# Side-chain mutations in a minibinder against D,D-heptose 1,7-bisphosphate phosphatase

The target was bacterial D,D-heptose 1,7-bisphosphate phosphatase.

Target sequence: MRRALFLDRDGVINKEVNYLHKIQDFEFIEGIFETCRFFQDRNYLLIVVTNQSGIGRNIYSEDDFRILNDWMLQQFERQGVKINKVYYSPFHPKYGVGKYLHDSWCRKPNPGMLIQARDEFNINFCKSILVGDKESDIEAGLNAGVMLNVLVRSGHIINENVTKANAIIDSILGLPNFVYTLDFID

Starting binder sequence: SDEEEVAELAKQFIESGYDSVDFSKVLNIADRVGKKSPIVAFIARIVFKLYQKKKEREAKEKQ

Predicted starting complex, target first:
């Protein structure tokens, strides 16, 4: 079975910008490439799981998302990082338009994207990590059975007093040192 | 002190049979102070290993 690092995109990989869909507005968060290399070197799969309700709210298209996503993956490859898969949910249960008005199993806090990744890559969740910037990310990881669910301060404002996250760190940059402190990886 | 606080939370976690709510508090304190205190880092590693074993057993029981 494989181990995985599950990454939210907005607030973890890139600076949070509402309904980010243009390359010119995409700014990588400090330390994302080094952190990804750290885990890739230790045989973790790198998997992005992202809610993209801007698609369902007709703010940008699936093609806009695909173009940005392909560019992002290229930047990772230039840095020696292979993102193994990007899963996204375009749905929104309240503000989705047409077919996107749906409480999808794939939309976090539902675990559907994580379960799909598990089945696709034969992932051991008990040896895996999830990093997100919202409580719904943490809840998705807990619902799926991911062992270590980490909340970052680098995206949305978080309520540190009531989170179910296993830990809170300032950003993705701190993740290698944090997992080292726990002796979580070999 | 942070060391005393971590030790007390770890003791409570172990005594509750690893069902208690305060596991995340142990990890958060350990993250903040573990760089400065090897004792805190060591305690946090033990607590996490126990938690990890519990979660692995629970996952197997669901199979």

Every structure and binding outcome described here was predicted by computation rather than measured.

## D to A at position 31

Predicted affinity rose sharply with D to A at position 31, and this variant became the incumbent. Both residues, in binder helix 2, lay against target F178, so the benefit probably came from removing a charge that was costly to bury beside an aromatic ring. Binder L27 now also reached F178, F23 met target N166, and S24 hydrogen-bonded to the target backbone at A165. Binder K49 lost its bond to the backbone of target D183.

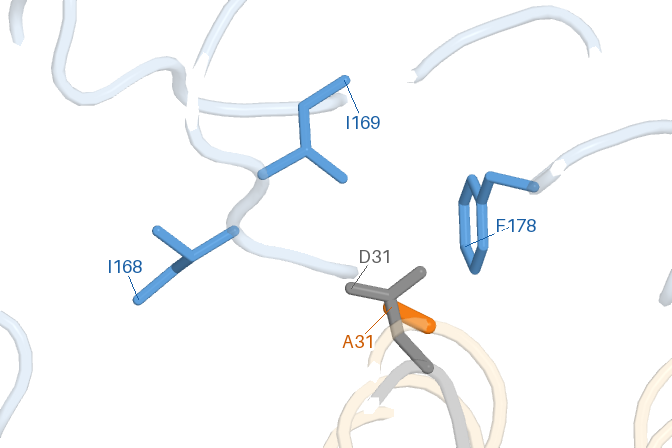
D to A at position 31, with the old side chain gray, the new one orange and target I168, I169 and F178 blue. These views use one predicted model apiece and draw its polar contacts as dashes; a bond that most other predictions lack is treated as absent in the text.

## F to W at position 48

The variant with F to W at position 48, in helix 3, scored below the incumbent. The larger ring kept target M147 and F184 but exchanged L182 for L148. Binder S24, N28 and R45 lost hydrogen bonds to the target backbone, while S24 gained one to target N166 and R45 formed a salt bridge with target D183. The extra bulk may have shifted the binder on its site.

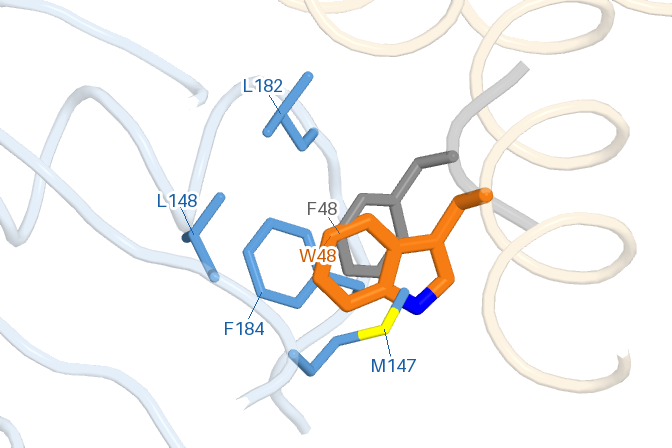
F to W at position 48, with target M147, L148, L182 and F184.

## Q to L at position 52

Changing Q to L at position 52 weakened the modelled interaction. From helix 3, glutamine had touched target M147 and hydrogen-bonded to the backbone of C126. Leucine touched both, but its hydrocarbon side chain could not supply the bond, which likely explained the decline.

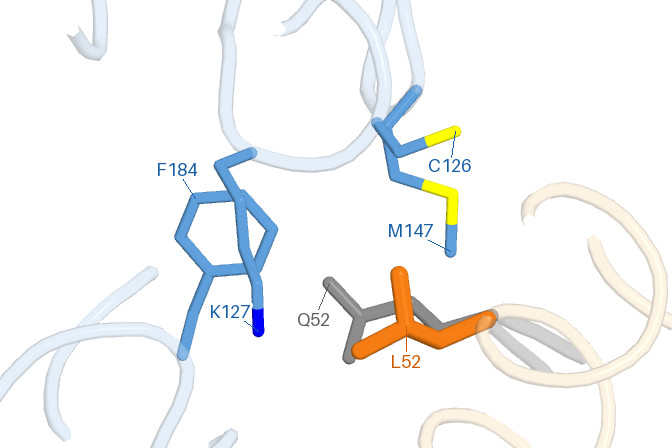
Q to L at position 52, near target C126 and M147.

## S to E at position 24

S to E at position 24, in helix 2, was inferior by the score. Glutamate stayed against target N166 but lost serine's hydrogen bond to the backbone of A165. Unlike a hydroxyl, a carboxylate cannot donate a hydrogen bond, suggesting that this site preferred a donor.

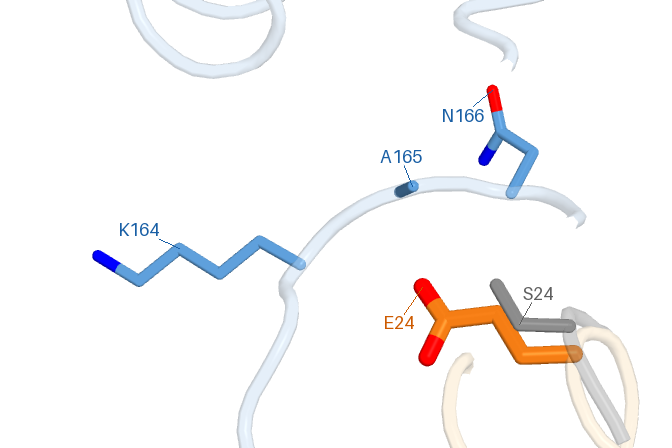
S to E at position 24, beside target K164, A165 and N166.

## L to W at position 27

With L to W at position 27, predicted affinity fell steeply. This helix 2 leucine had nestled among target N166, F178 and L182. Tryptophan kept these neighbours and added L148, but binder S24 lost its bond to target A165. The indole was probably too large to fit without disturbing its surroundings.

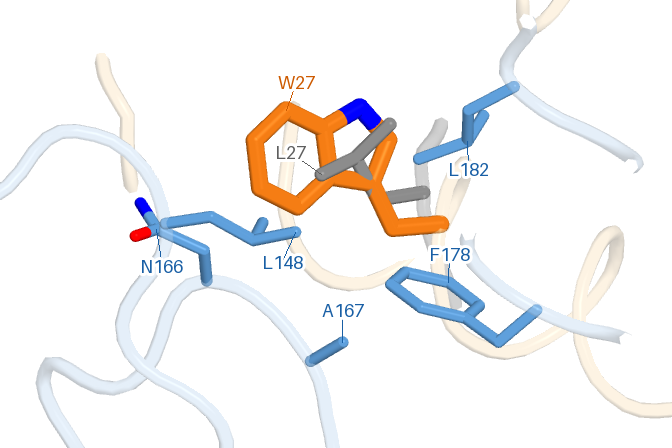
L to W at position 27, among target L148, N166, F178 and L182.

## L to P at position 27

L to P at position 27 scored far below the incumbent. The binder could not be placed reliably, leaving the fate of leucine's contacts with target N166, F178 and L182 unknown. Proline lacks the backbone amide hydrogen used within a helix and may have disrupted helix 2.

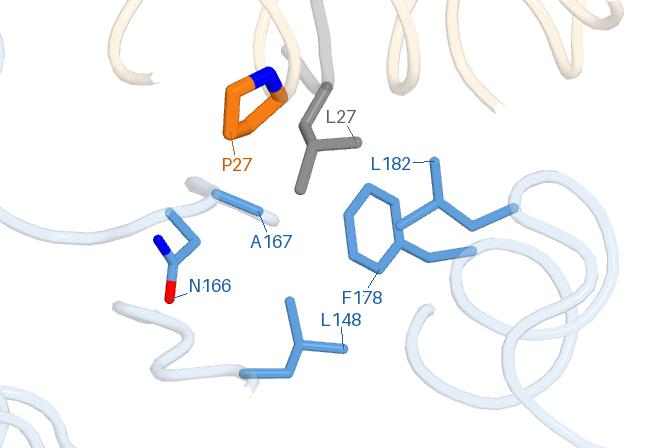
L to P at position 27, with target N166, F178 and L182.

## A to G at position 41

Predicted affinity was essentially unchanged by A to G at position 41, and alanine was retained. Either residue in helix 3 only grazed target T181, so the methyl group appeared to contribute little.

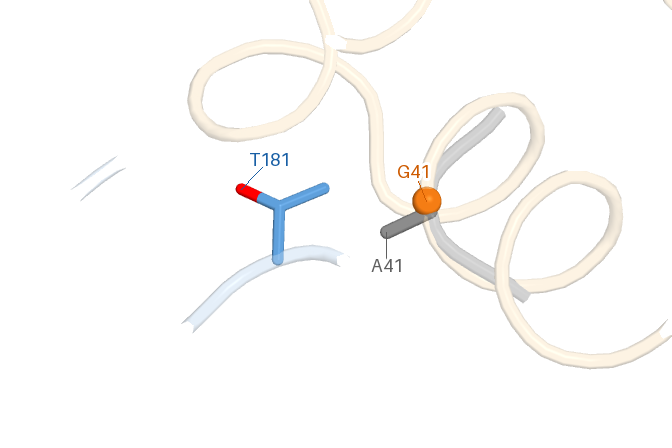
A to G at position 41, near target T181.

## L to I at position 27

The modelled interaction got weaker with L to I at position 27. Isoleucine preserved contact with target F178 and L182 but lost N166. Because these isomers differ in where they branch, the result suggested that shape mattered as well as hydrophobicity.

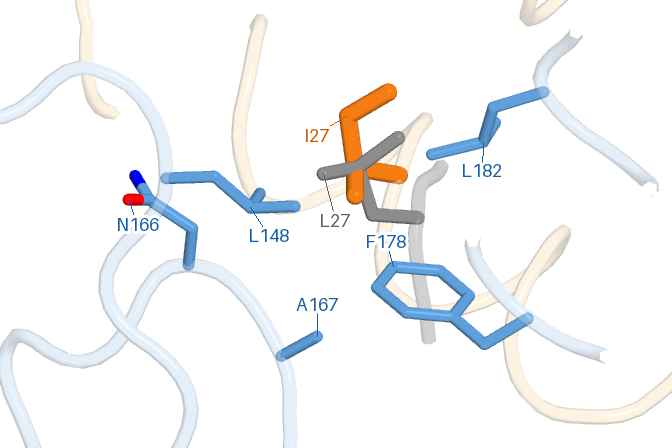
L to I at position 27, beside target N166, F178 and L182.

## F to I at position 48

The mutation F to I at position 48 proved inferior by the score. The smaller side chain touched target L182 and F184 but no longer M147. Binder L27 also parted from target N166 and F178, and binder S24 lost its bond to target A165. A new salt bridge from binder R45 to target D183 apparently could not offset the looser fit.

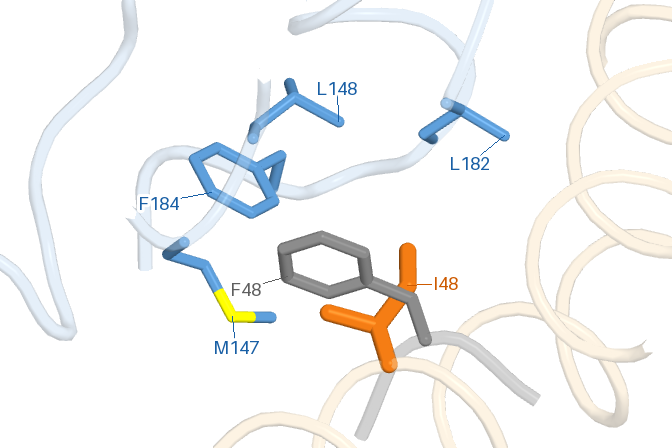
F to I at position 48, with target M147, L182 and F184.

## G to N at position 34

G to N at position 34 lowered predicted affinity. In helix 2, glycine had lightly brushed target T181, and asparagine made similarly faint contact with N177. These contacts did not explain the decline.

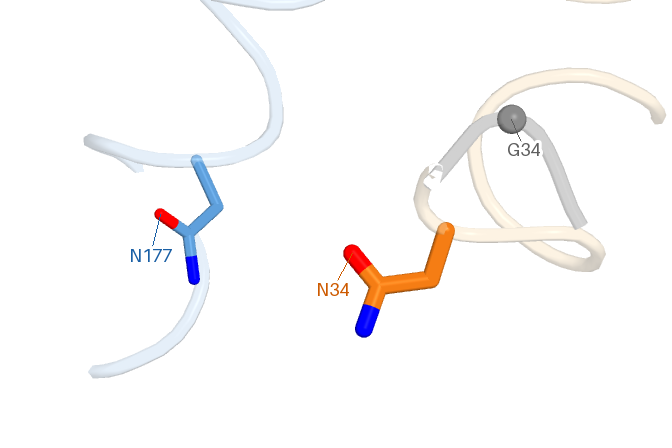
G to N at position 34 near target N177, with the old binder overlaid on the new pose.

## K to L at position 55

The variant carrying K to L at position 55 scored below the incumbent. Both side chains reached from helix 3 to target M147. The more hydrophobic residue found no new partner, and the contacts left the loss unexplained.

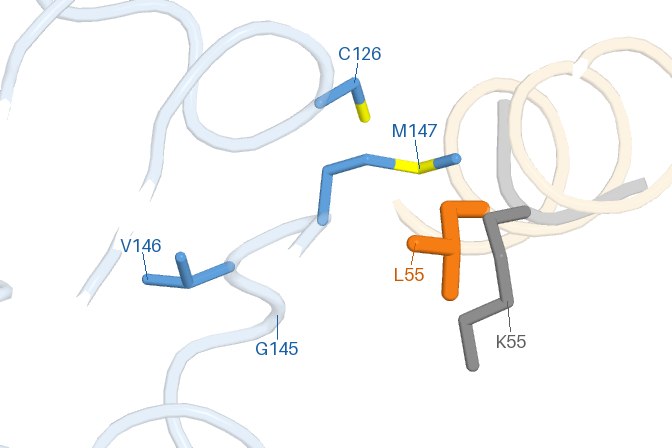
K to L at position 55, with target C126, G145, V146 and M147.

## Q to R at position 52

Q to R at position 52 strengthened the modelled interaction and joined A31 in the incumbent. Arginine kept the contact with target M147, traded the backbone hydrogen bond at C126 for one at F184, and formed a salt bridge with D186. Its long side chain and positively charged, hydrogen-donating tip seemed well suited to the target's acidic C-terminal segment.

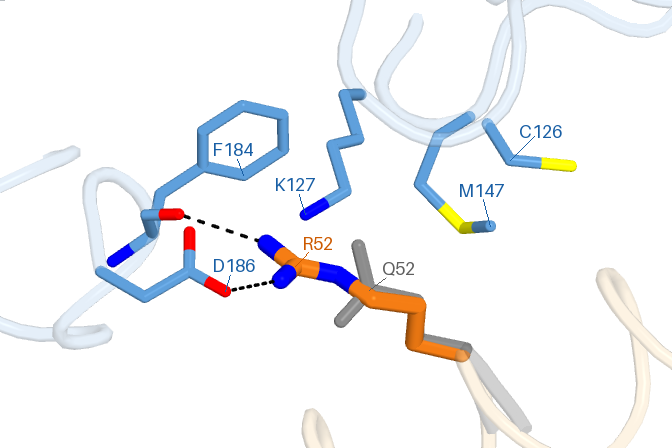
Q to R at position 52, among target C126, M147, F184 and D186.

## R to N at position 52

Predicted affinity fell on changing R to N at position 52. Asparagine still touched target M147, but the hydrogen bond to F184 and the salt bridge with D186 disappeared. The neutral amide was presumably too short to reach these partners.

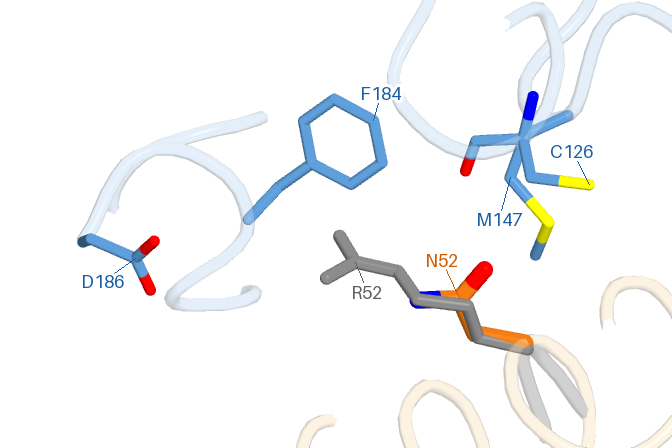
R to N at position 52, with target M147, F184 and D186.

## R to F at position 52

R to F at position 52 was far inferior by the score. The ring rested against target C126, K127 and M147, giving up arginine's links to F184 and D186, while binder E56 lost contact with target C126. As with leucine, nonpolar packing seemed a poor substitute for polar bonds here.

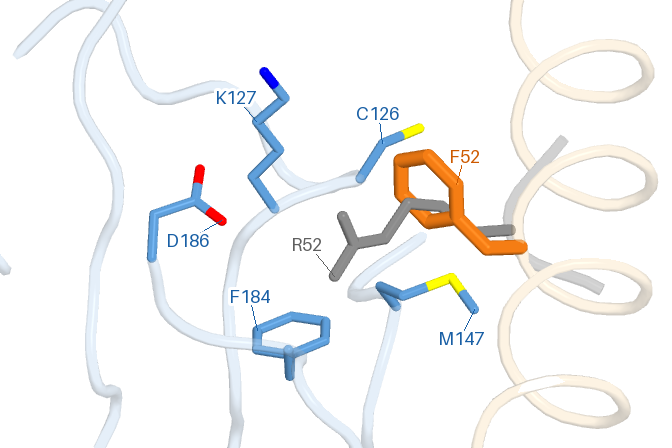
R to F at position 52, with target C126, K127, M147, F184 and D186.

## K to N at position 35

K to N at position 35 scored about level with the incumbent and was not carried forward. Lysine, in helix 2, had only skimmed target N177 and T181, whereas asparagine lay against Y180 and hydrogen-bonded to T181. The new bond may merely have replaced bonds to water.

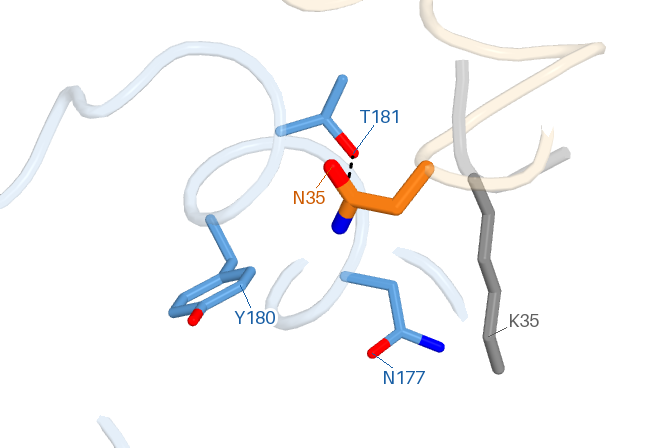
K to N at position 35, beside target N177, Y180 and T181.

## S to N at position 24

The variant with S to N at position 24 was superior by the score and became the incumbent. Asparagine preserved serine's bond to the backbone of target A165 and its packing against N166, and added a hydrogen bond to N166. Binder N28 also gained contact with target A167. Unlike glutamate, the amide can both donate and accept hydrogen bonds, which plausibly suited this loop.

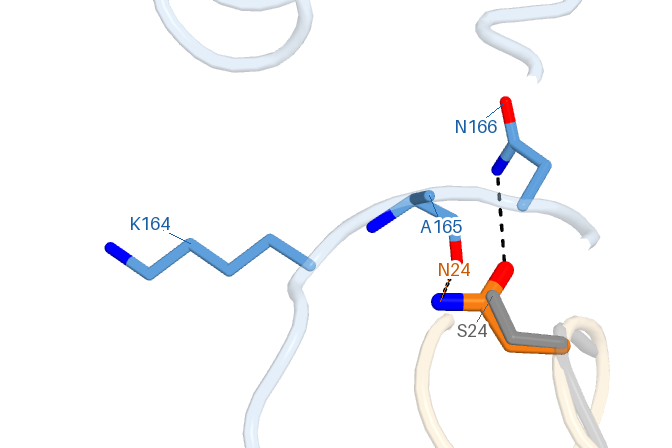
S to N at position 24, with target K164, A165 and N166.

## K to Y at position 49

After K to Y at position 49, the modelled interaction was weaker. The helix 3 lysine had made only marginal contact with target D183, and tyrosine found no consistent partner. Binder R52 lost its bond to the backbone of target F184, so the cost may have been indirect.

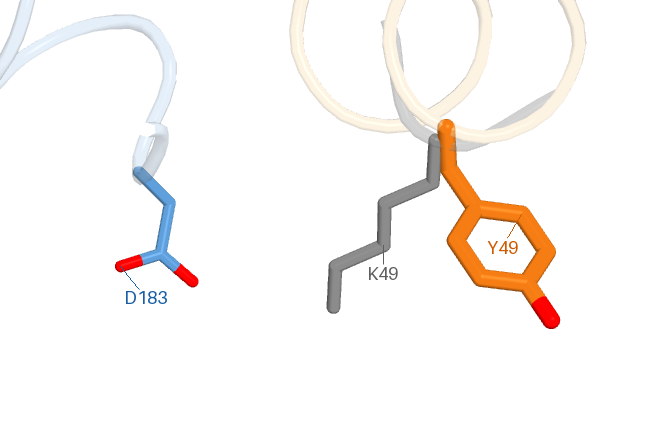
K to Y at position 49, near target D183.

## E to M at position 56

E to M at position 56 reduced predicted affinity. Both residues, in helix 3, touched target C126, but binder R52 again lost its bond to target F184. Glutamate, one helical turn from the arginine, may have helped orient it through charge attraction.

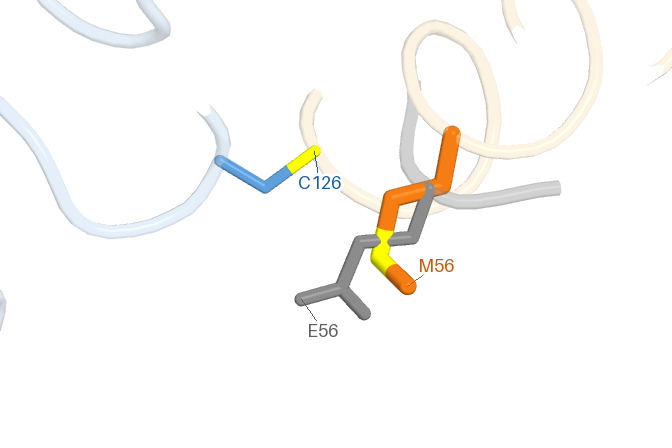
E to M at position 56, beside target C126.

## D to A at 31, Q to R at 52 and S to N at 24 together

The best design combined these three mutations. It scored far above the starting binder, and its interface was predicted with confidence.

Final binder sequence: SDEEEVAELAKQFIESGYDSVDFNKVLNIAARVGKKSPIVAFIARIVFKLYRKKKEREAKEKQ

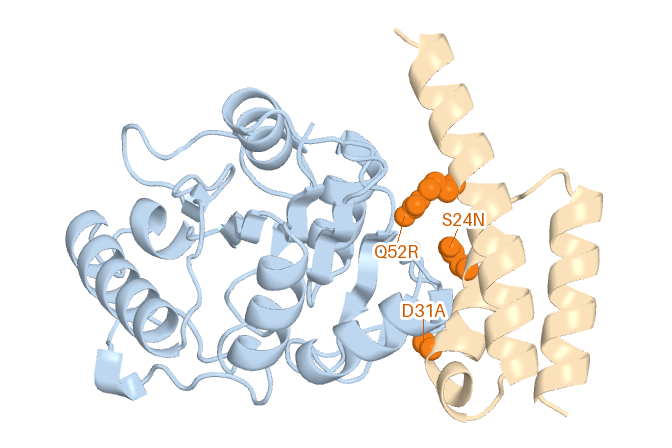
The whole final complex, with the target pale blue, the binder pale orange and side chains that differ from the start as orange spheres.

The predictions favored closely fitted nonpolar side chains at the centre of the interface: alanine at binder position 31 against target F178, leucine at 27 against F178 and L182, and phenylalanine at 48 against M147 and F184.

Around them, the predictions favored side chains that hydrogen-bonded to the target backbone. Binder N24 bonded to target A165, and binder R52 to target F184, although its salt bridge with D186 was not seen in the final model. Binder N28 and R45, neither of which was varied, bonded to the target backbone at I168 and at Y180 and T181, respectively. Binder F23, K55 and E56 added packing against target N166, M147 and C126.

The predictions argued against acidic residues at binder positions 24 and 31, tryptophan or isoleucine at 27 and 48, proline at 27, asparagine at 34, and short or nonpolar side chains at 52. At 49, 55 and 56, they favored the original charged residues over the more hydrophobic replacements tried.